The binder covers a largely helical face of ribosomal protein uL13 from Haloarcula marismortui, where hydrophobic patches lie among arginines, lysines and flanking loops. All structures and effects described here come from prediction, and none has been confirmed by experiment.

The target sequence is MSVAEFDADVIVDARDCIMGRVASQVAEQALDGETVAVVNAERAVITGREEQIVEKYEKRVDIGNDNGYFYPKRPDGIFKRTIRGMLPHKKQRGREAFESVRVYLGNPYDEDGEVLDGTSLDRLSNIKFVTLGEISETLGANKTW

The starting minibinder, of 63 residues, is MIEIKPYEDDDDPKYLKIYIYDDPEDDIEEDIKIVKKALKFVKENNNDPDQIFVLELLLAMLQ

This is the structural model for those sequences.
């Protein structure tokens, strides 16, 4: 086995990139038949106030059902579920696309991932943001990144 | 910065194709309207909790 068992057509670097922008492009790449690895997911960012973002995640755990363990708390899980929410994942086309995507904490590959065009958090100094790693810690995930 | 439309030629339940991109001249009020309409569409069609959450998160980030 290689260092990363998943042989990806595209390695995408999520470091300092806005999660939603990355996820929407990755979903499109996967629907086009590419196999995509997203790396450094813990370093991806969500713009906005952390309190509001965490509140949304906690409410999803509560509203969704009796299963509070259903929504992942780890950065790679959160990122992967965001991608799934952008796919028709219960249909065969969307399921196959979703199966062709892997999300990693850190970078298990020997090469750097590419930053997708338009996804990087630009240097706008006044925009509030939070990393997925920070959100995960607030949600109670064990820090393994 | 947000474009949302149904996937064409899909059977029921219909899913939304969501694009999020950088546009410095973006109209936030129009984006809010787009996301709210999309939430109604998803709840009335596929009712997928993952897609609903993505749209709710977008709405929170816009407000």
């Amino acid at each position: 086995m290689s260092v990363a068992e998943f042989d990806a057509d595209v390695i995408v670097d999520a470091r300092d990139c806005i999660m939603g922008r990355v996820a929407s492009q990755v979903a499109e790449q996967a629907l086009d038949g590419e196999t995509v690895a997203v790396v450094n997911a813990e370093r991806a960012v969500i713009t906005g106030r952390e309190e509001q973002i965490v509140e949304k995640y906690e409410k999803r755990v509560d509203i969704g059902n009796d299963n509070g363990y259903f929504y992942p708390k780890r950065p790679d899980g959160i990122f992967k579920r965001t991608i799934r929410g952008m796919l028709p994942h219960k249909k065969q086309r969307g399921r196959e696309a979703f199966e062709s995507v892997r999300v990693y904490l850190g970078n298990p590959y020997d090469e750097d991932g590419e930053v997708l065009d338009g996804t990087s958090l630009d240097r706008l100094s006044n925009i509030k943001f939070v990393t997925l790693g920070e959100i995960s810690e607030t949600l109670g995930a064990n820090k393994t990144w | 910065m947000i474009e949302i439309k149904p996937y064409e030629d899909d059977d029921d339940p219909k899913y939304l194709k969501i694009y999020i991109y950088d546009d410095p001249e973006d109209d936030i009020e129009e984006d809010i309207k787009i996301v709210k309409k999309a939430l109604k569409f998803v709840k009335e069609n596929n009712n997928d909790p993952d897609q609903i959450f993505v749209l709710e998160l977008l709405l929170a980030m816009l407000q």

Its early loop lies over target P88 and K91, its second strand runs past target G20, R21 and S24, and its second helix reaches from target G85 to I46. Each step modifies the parent sequence, the best design up to that point.

The first step, P13K, raises computed binding and is carried forward. The loop proline's backbone hydrogen bond to target K91 disappears, and the lysine finds no lasting partner. However, binder D12 gains packing on target P88 and a salt bridge to R93, suggesting that removing proline lets the loop settle differently.

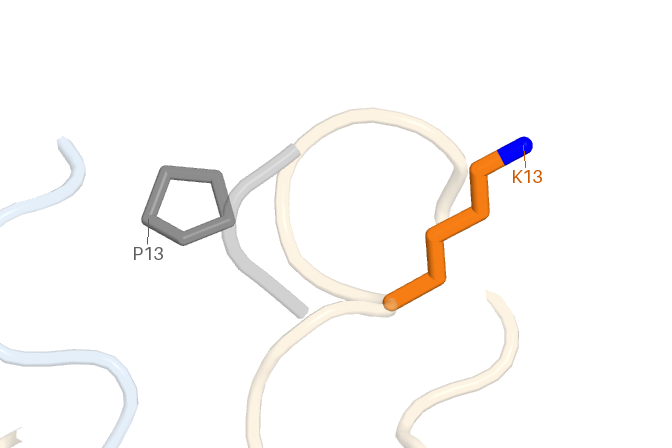
P13K, with the old binder superposed on the new pose, the old side chain gray and the new orange; target residues, otherwise blue, are too distant to appear. These views use one predicted model apiece and draw its polar contacts as dashes; the description keeps to bonds found in a majority of the models.

With D22Q+P49I+D50Q, computed binding goes down sharply. In the parent, binder D22 pairs with target R21 and R123, and binder D50 with target R84. Neutralizing both acids plausibly weakens attraction to this basic surface, but the variant cannot be placed reliably, and P49I may contribute.

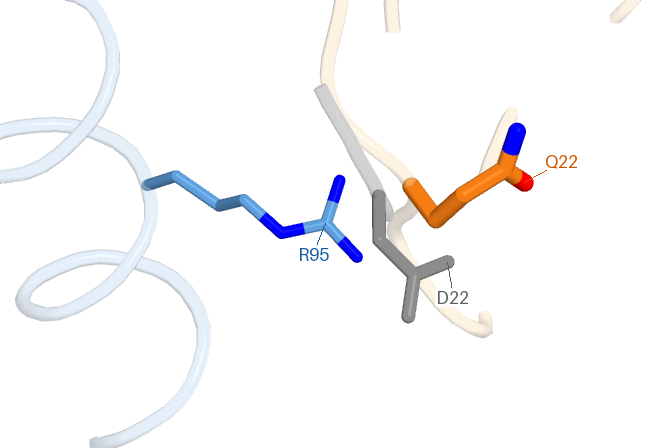
D22Q and target R95, with the old binder superposed on the new pose.

K14D+K17R+M61E leaves computed binding essentially unchanged, so the parent sequence stays. Binder D14 adds a salt bridge from the loop to target K91, and binder R17 preserves the one to target E28. On the second helix, E61 keeps methionine's packing against target I46 and adds hydrogen bonds to T47. Lost strand contacts with target S24 and Q25 may offset these gains.

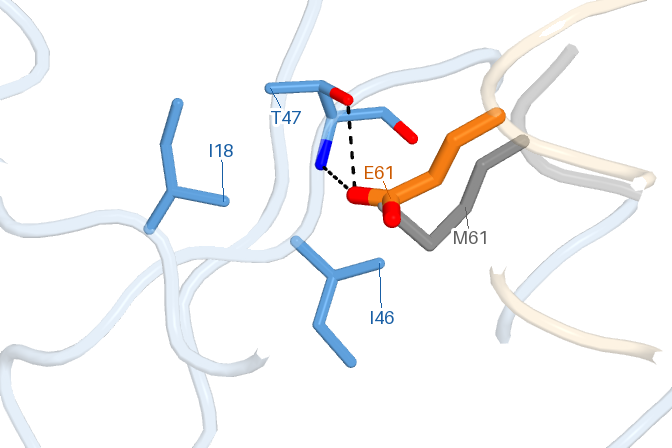
M61E beside target I18, I46 and T47.

P49E alone sends computed binding far down. The proline at the start of the second helix only grazes target R60, whereas glutamate forms a salt bridge with it and rests on target Y69. Meanwhile, binder F53 loses target K56 and R60, and binder L57 loses target Y57. The new charge pair seems to come at the expense of more valuable helix packing.

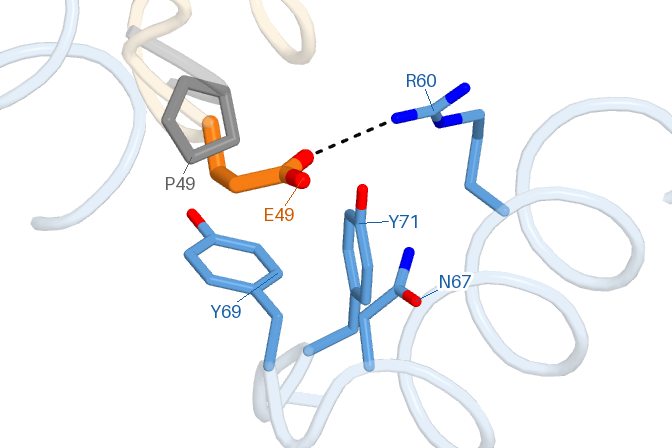
P49E among target R60, N67, Y69 and Y71.

For I20N+D22K+F53Y, computed binding falls steeply. Binder N20 still lies against target G20 and R21, and the hydroxyl-bearing Y53 hydrogen-bonds to target Y57 and Y71. D22K, however, removes the salt bridges to target R21 and R123. A positive charge near arginines is a likely liability, although its effect is not isolated.

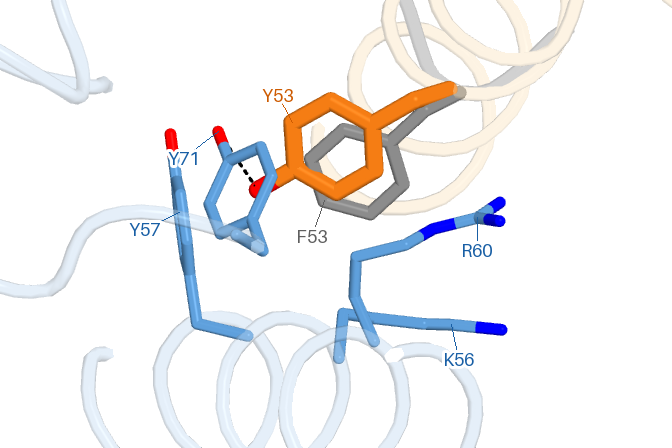
F53Y with target K56, Y57, R60 and Y71.

Y15I+D22E+F53Y+V54S also lowers computed binding greatly. Binder I15 retains the tyrosine's partners, but E22 loses the arginine salt bridges despite keeping its charge. Serine at binder position 54 hydrogen-bonds to the backbone of target T82 while giving up valine's packing on T82 and M86, probably a poor exchange at a hydrophobic patch.

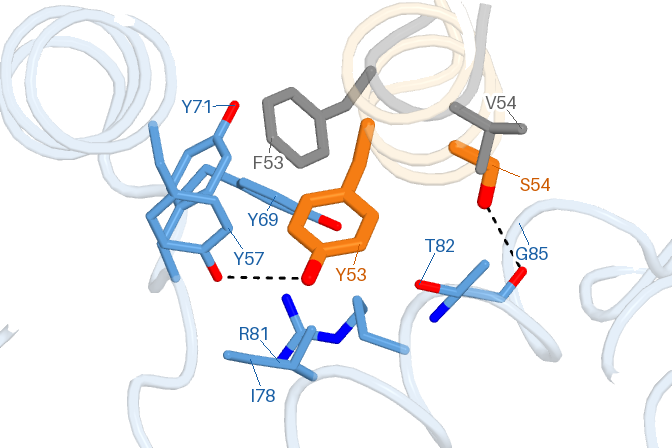
F53Y+V54S with target Y57, Y69, Y71, R81, T82 and G85.

After I18F+Y21F+I28P+Q51L, computed binding is far lower, and no dependable pose emerges. In the parent, I18 rests on target M86 and Q51 hydrogen-bonds to the backbone of target G85, while binder Y21 and I28 make little or no contact. Crowding at position 18, loss of the polar side chain at 51 or a proline in the first helix could each be responsible.

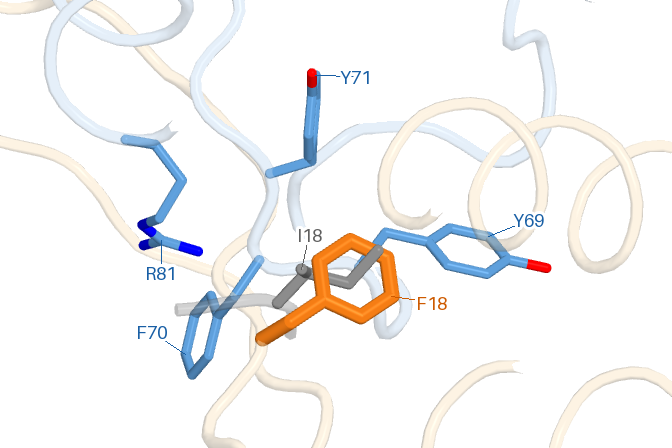
I18F with target Y69, F70, Y71 and R81, the old binder overlaid on the new pose.

Y15M+K17H+L57Y+A60W brings a large drop in computed binding and leaves the binder's placement uncertain. The substitutions alter the parent's loop contact with target P88 and K91, its partner for target E28, and its helix positions facing target Y57, Q52 and K56. The new aromatic side chains may be too bulky there, and mostly neutral histidine is a doubtful replacement for lysine.

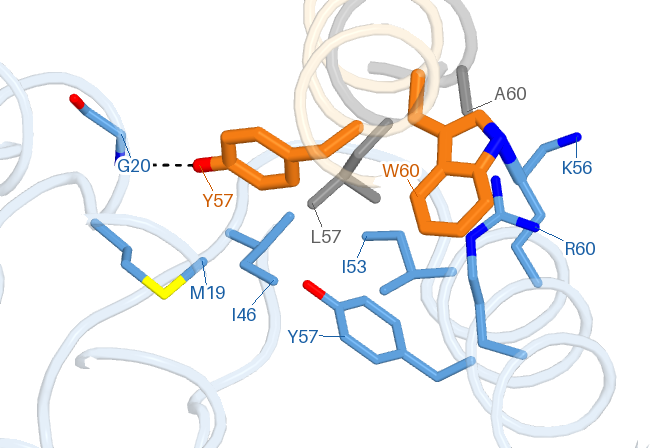
Binder L57Y+A60W near target I46, I53, K56, Y57 and R60.

With K14D+K17R+A60I+M61E, computed binding goes up, and all four substitutions enter the parent sequence. Only A60I separates this variant from the earlier neutral combination, so it accounts for the gain in this background. Alanine scarcely reaches target Q52 and K56, whereas isoleucine packs against both, presumably filling space beside their aliphatic segments.

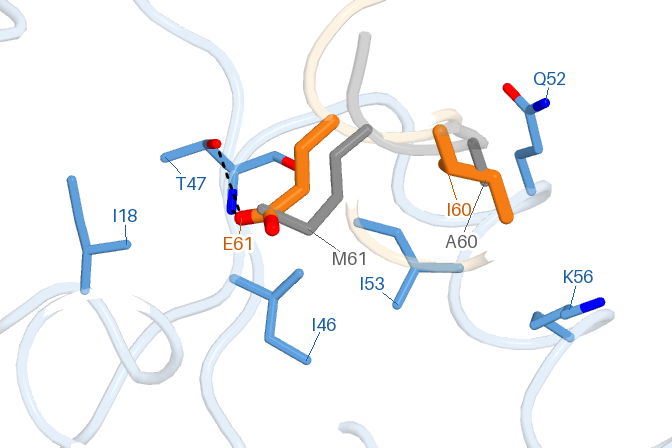
A60I+M61E with target I18, I46, T47, Q52, I53 and K56.

I20V+D23S+A38G moves computed binding up and is retained. On the strand, valine keeps isoleucine's contacts with target G20, R21 and S24, and binder D22 regains packing on R21. Binder positions 23 and 38 have no persistent target contact before or after, so the contacts offer little explanation.

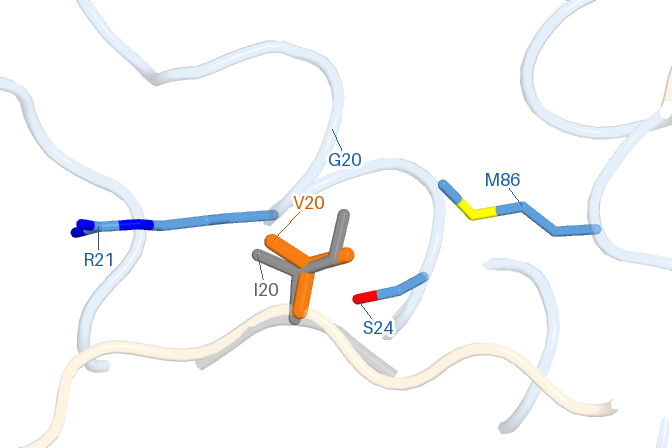
I20V against target G20, R21, S24 and M86.

D11E+V20K+Q51T gives a slight rise in computed binding and becomes the parent sequence. Binder E11 loses a backbone hydrogen bond to target K91, while binder K20 keeps its backbone bond to target S24 and T51 preserves the bond to target G85. Renewed strand packing, of binder I18 on target M86 and binder Y19 on target S24 and Q25, may supply the small benefit.

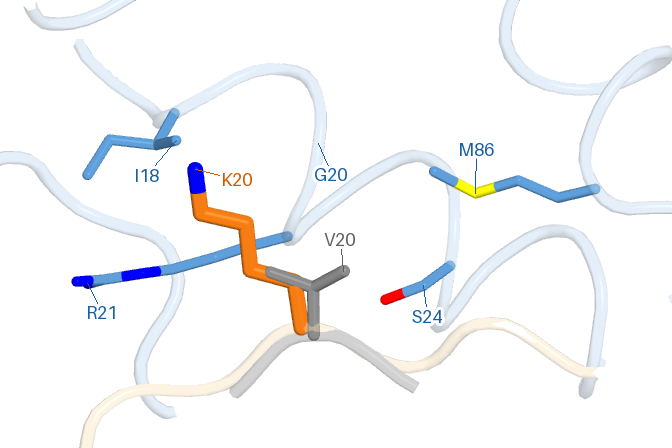
V20K beside target I18, G20, R21, S24 and M86.

Under K20D+T51H+I60L, computed binding goes down slightly. Binder D20 gains a salt bridge to target R21 as binder D22 loses its own. Histidine gives up threonine's hydrogen bond to target G85, and leucine shifts the packing from target K56 to Q52 and I53. No single exchange can be blamed.

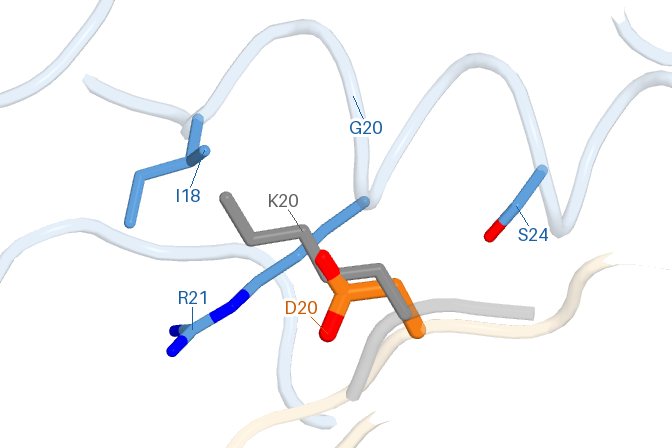
K20D with target I18, G20, R21 and S24.

Y15D+Y19S+V54H cuts computed binding severely, with no trustworthy pose. It removes the tyrosines that cover target P88 and K91 and target S24, Q25 and E28. It also puts a larger, polar ring where valine meets target T82, G85 and M86, so packing probably suffers in several regions at once.

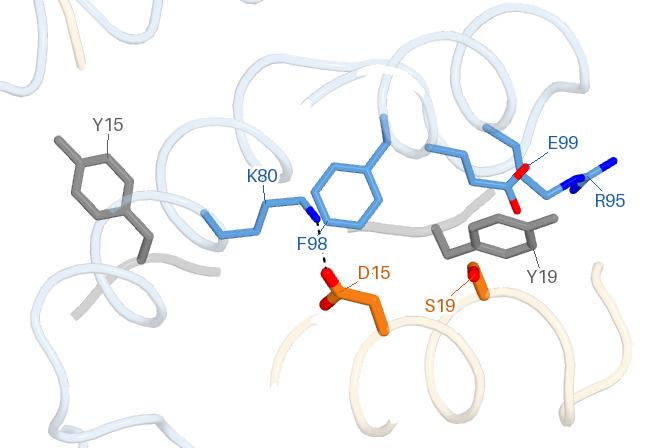
Y15D+Y19S with target K80, R95, F98 and E99, the old binder overlaid on the new pose.

On its own, K20Q takes computed binding up and is kept. Glutamine adds packing on target S24 and a backbone hydrogen bond to target Q25, while binder D22 trades its salt bridge with target R21 for a backbone bond to target G118. A neutral side chain may sit more easily than lysine beside R21, although lysine's earlier acceptance suggests that charge is only part of the explanation.

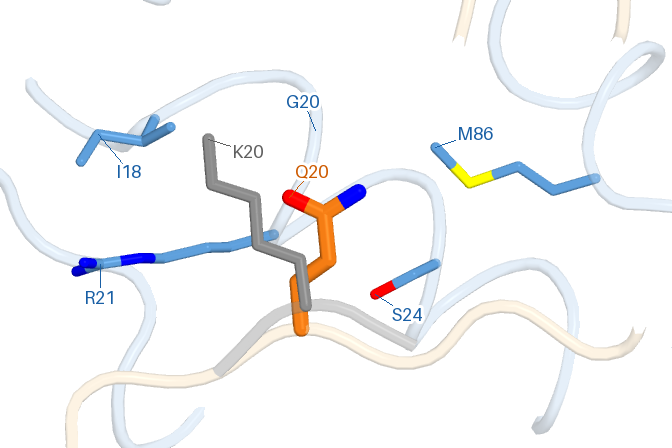
K20Q among target I18, G20, R21, S24 and M86.

Q20I+I60S+E61Y drives computed binding far down. The strand loses its backbone bond to target Q25, serine no longer reaches target Q52, and tyrosine forfeits glutamate's packing on target I46 and hydrogen bonds to T47. Since earlier parents tolerate I20, the helix substitutions are the likelier cause of so large a loss.

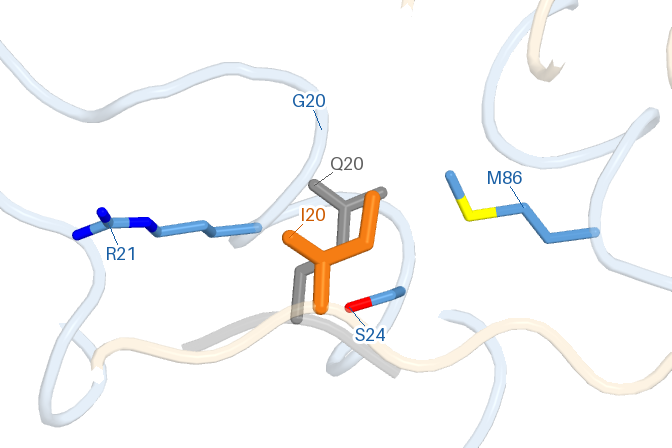
Q20I with target G20, R21, S24 and M86.

The best design is therefore the parent sequence produced by K20Q, with a confidently predicted interface and computed binding far above that of the start. Its sequence is MIEIKPYEDDEDKDYLRIYQYDSPEDDIEEDIKIVKKGLKFVKENNNDPDTIFVLELLLIELQ

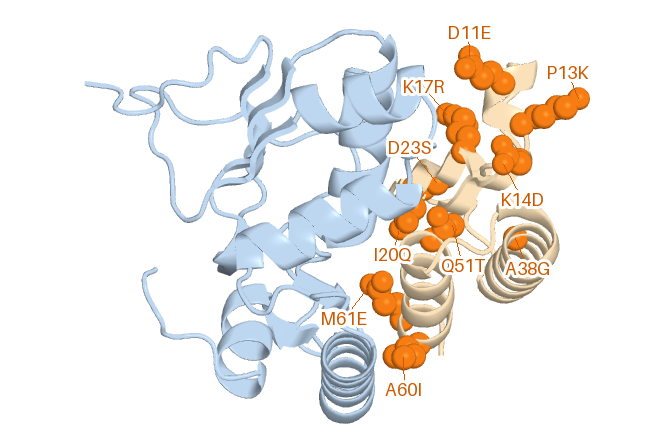
The final complex, with the target pale blue, the binder pale orange and side chains that differ from the start as orange spheres.

Against this target, the predictions favor a helix with closely fitted hydrophobic side chains: binder F53 on target K56, Y57 and R60, binder V54 on target T82 and M86, and binder L57 on target I46, I53 and Y57. Isoleucine at binder position 60 has direct support, as do glutamine at 20 and lysine in place of proline at 13. The favored design also keeps tyrosines at 7, 15 and 19 for packing, a hydrogen-bonding residue at 51 for target G85, and glutamate at 61 for target T47.

Around this core, the predictions favor complementary charges: loop acids at binder positions 9, 12 and 14 for target R93 and K91, aspartate at 50 for target R60, R81 and R84, and a base at 17 for target E28. They disfavor glutamate at 49, whose new salt bridge accompanies lost helix packing. On the weaker evidence of combined substitutions, they also disfavor replacing binder D22 or Y15, making position 54 polar, and putting bulky aromatics at 57 and 60.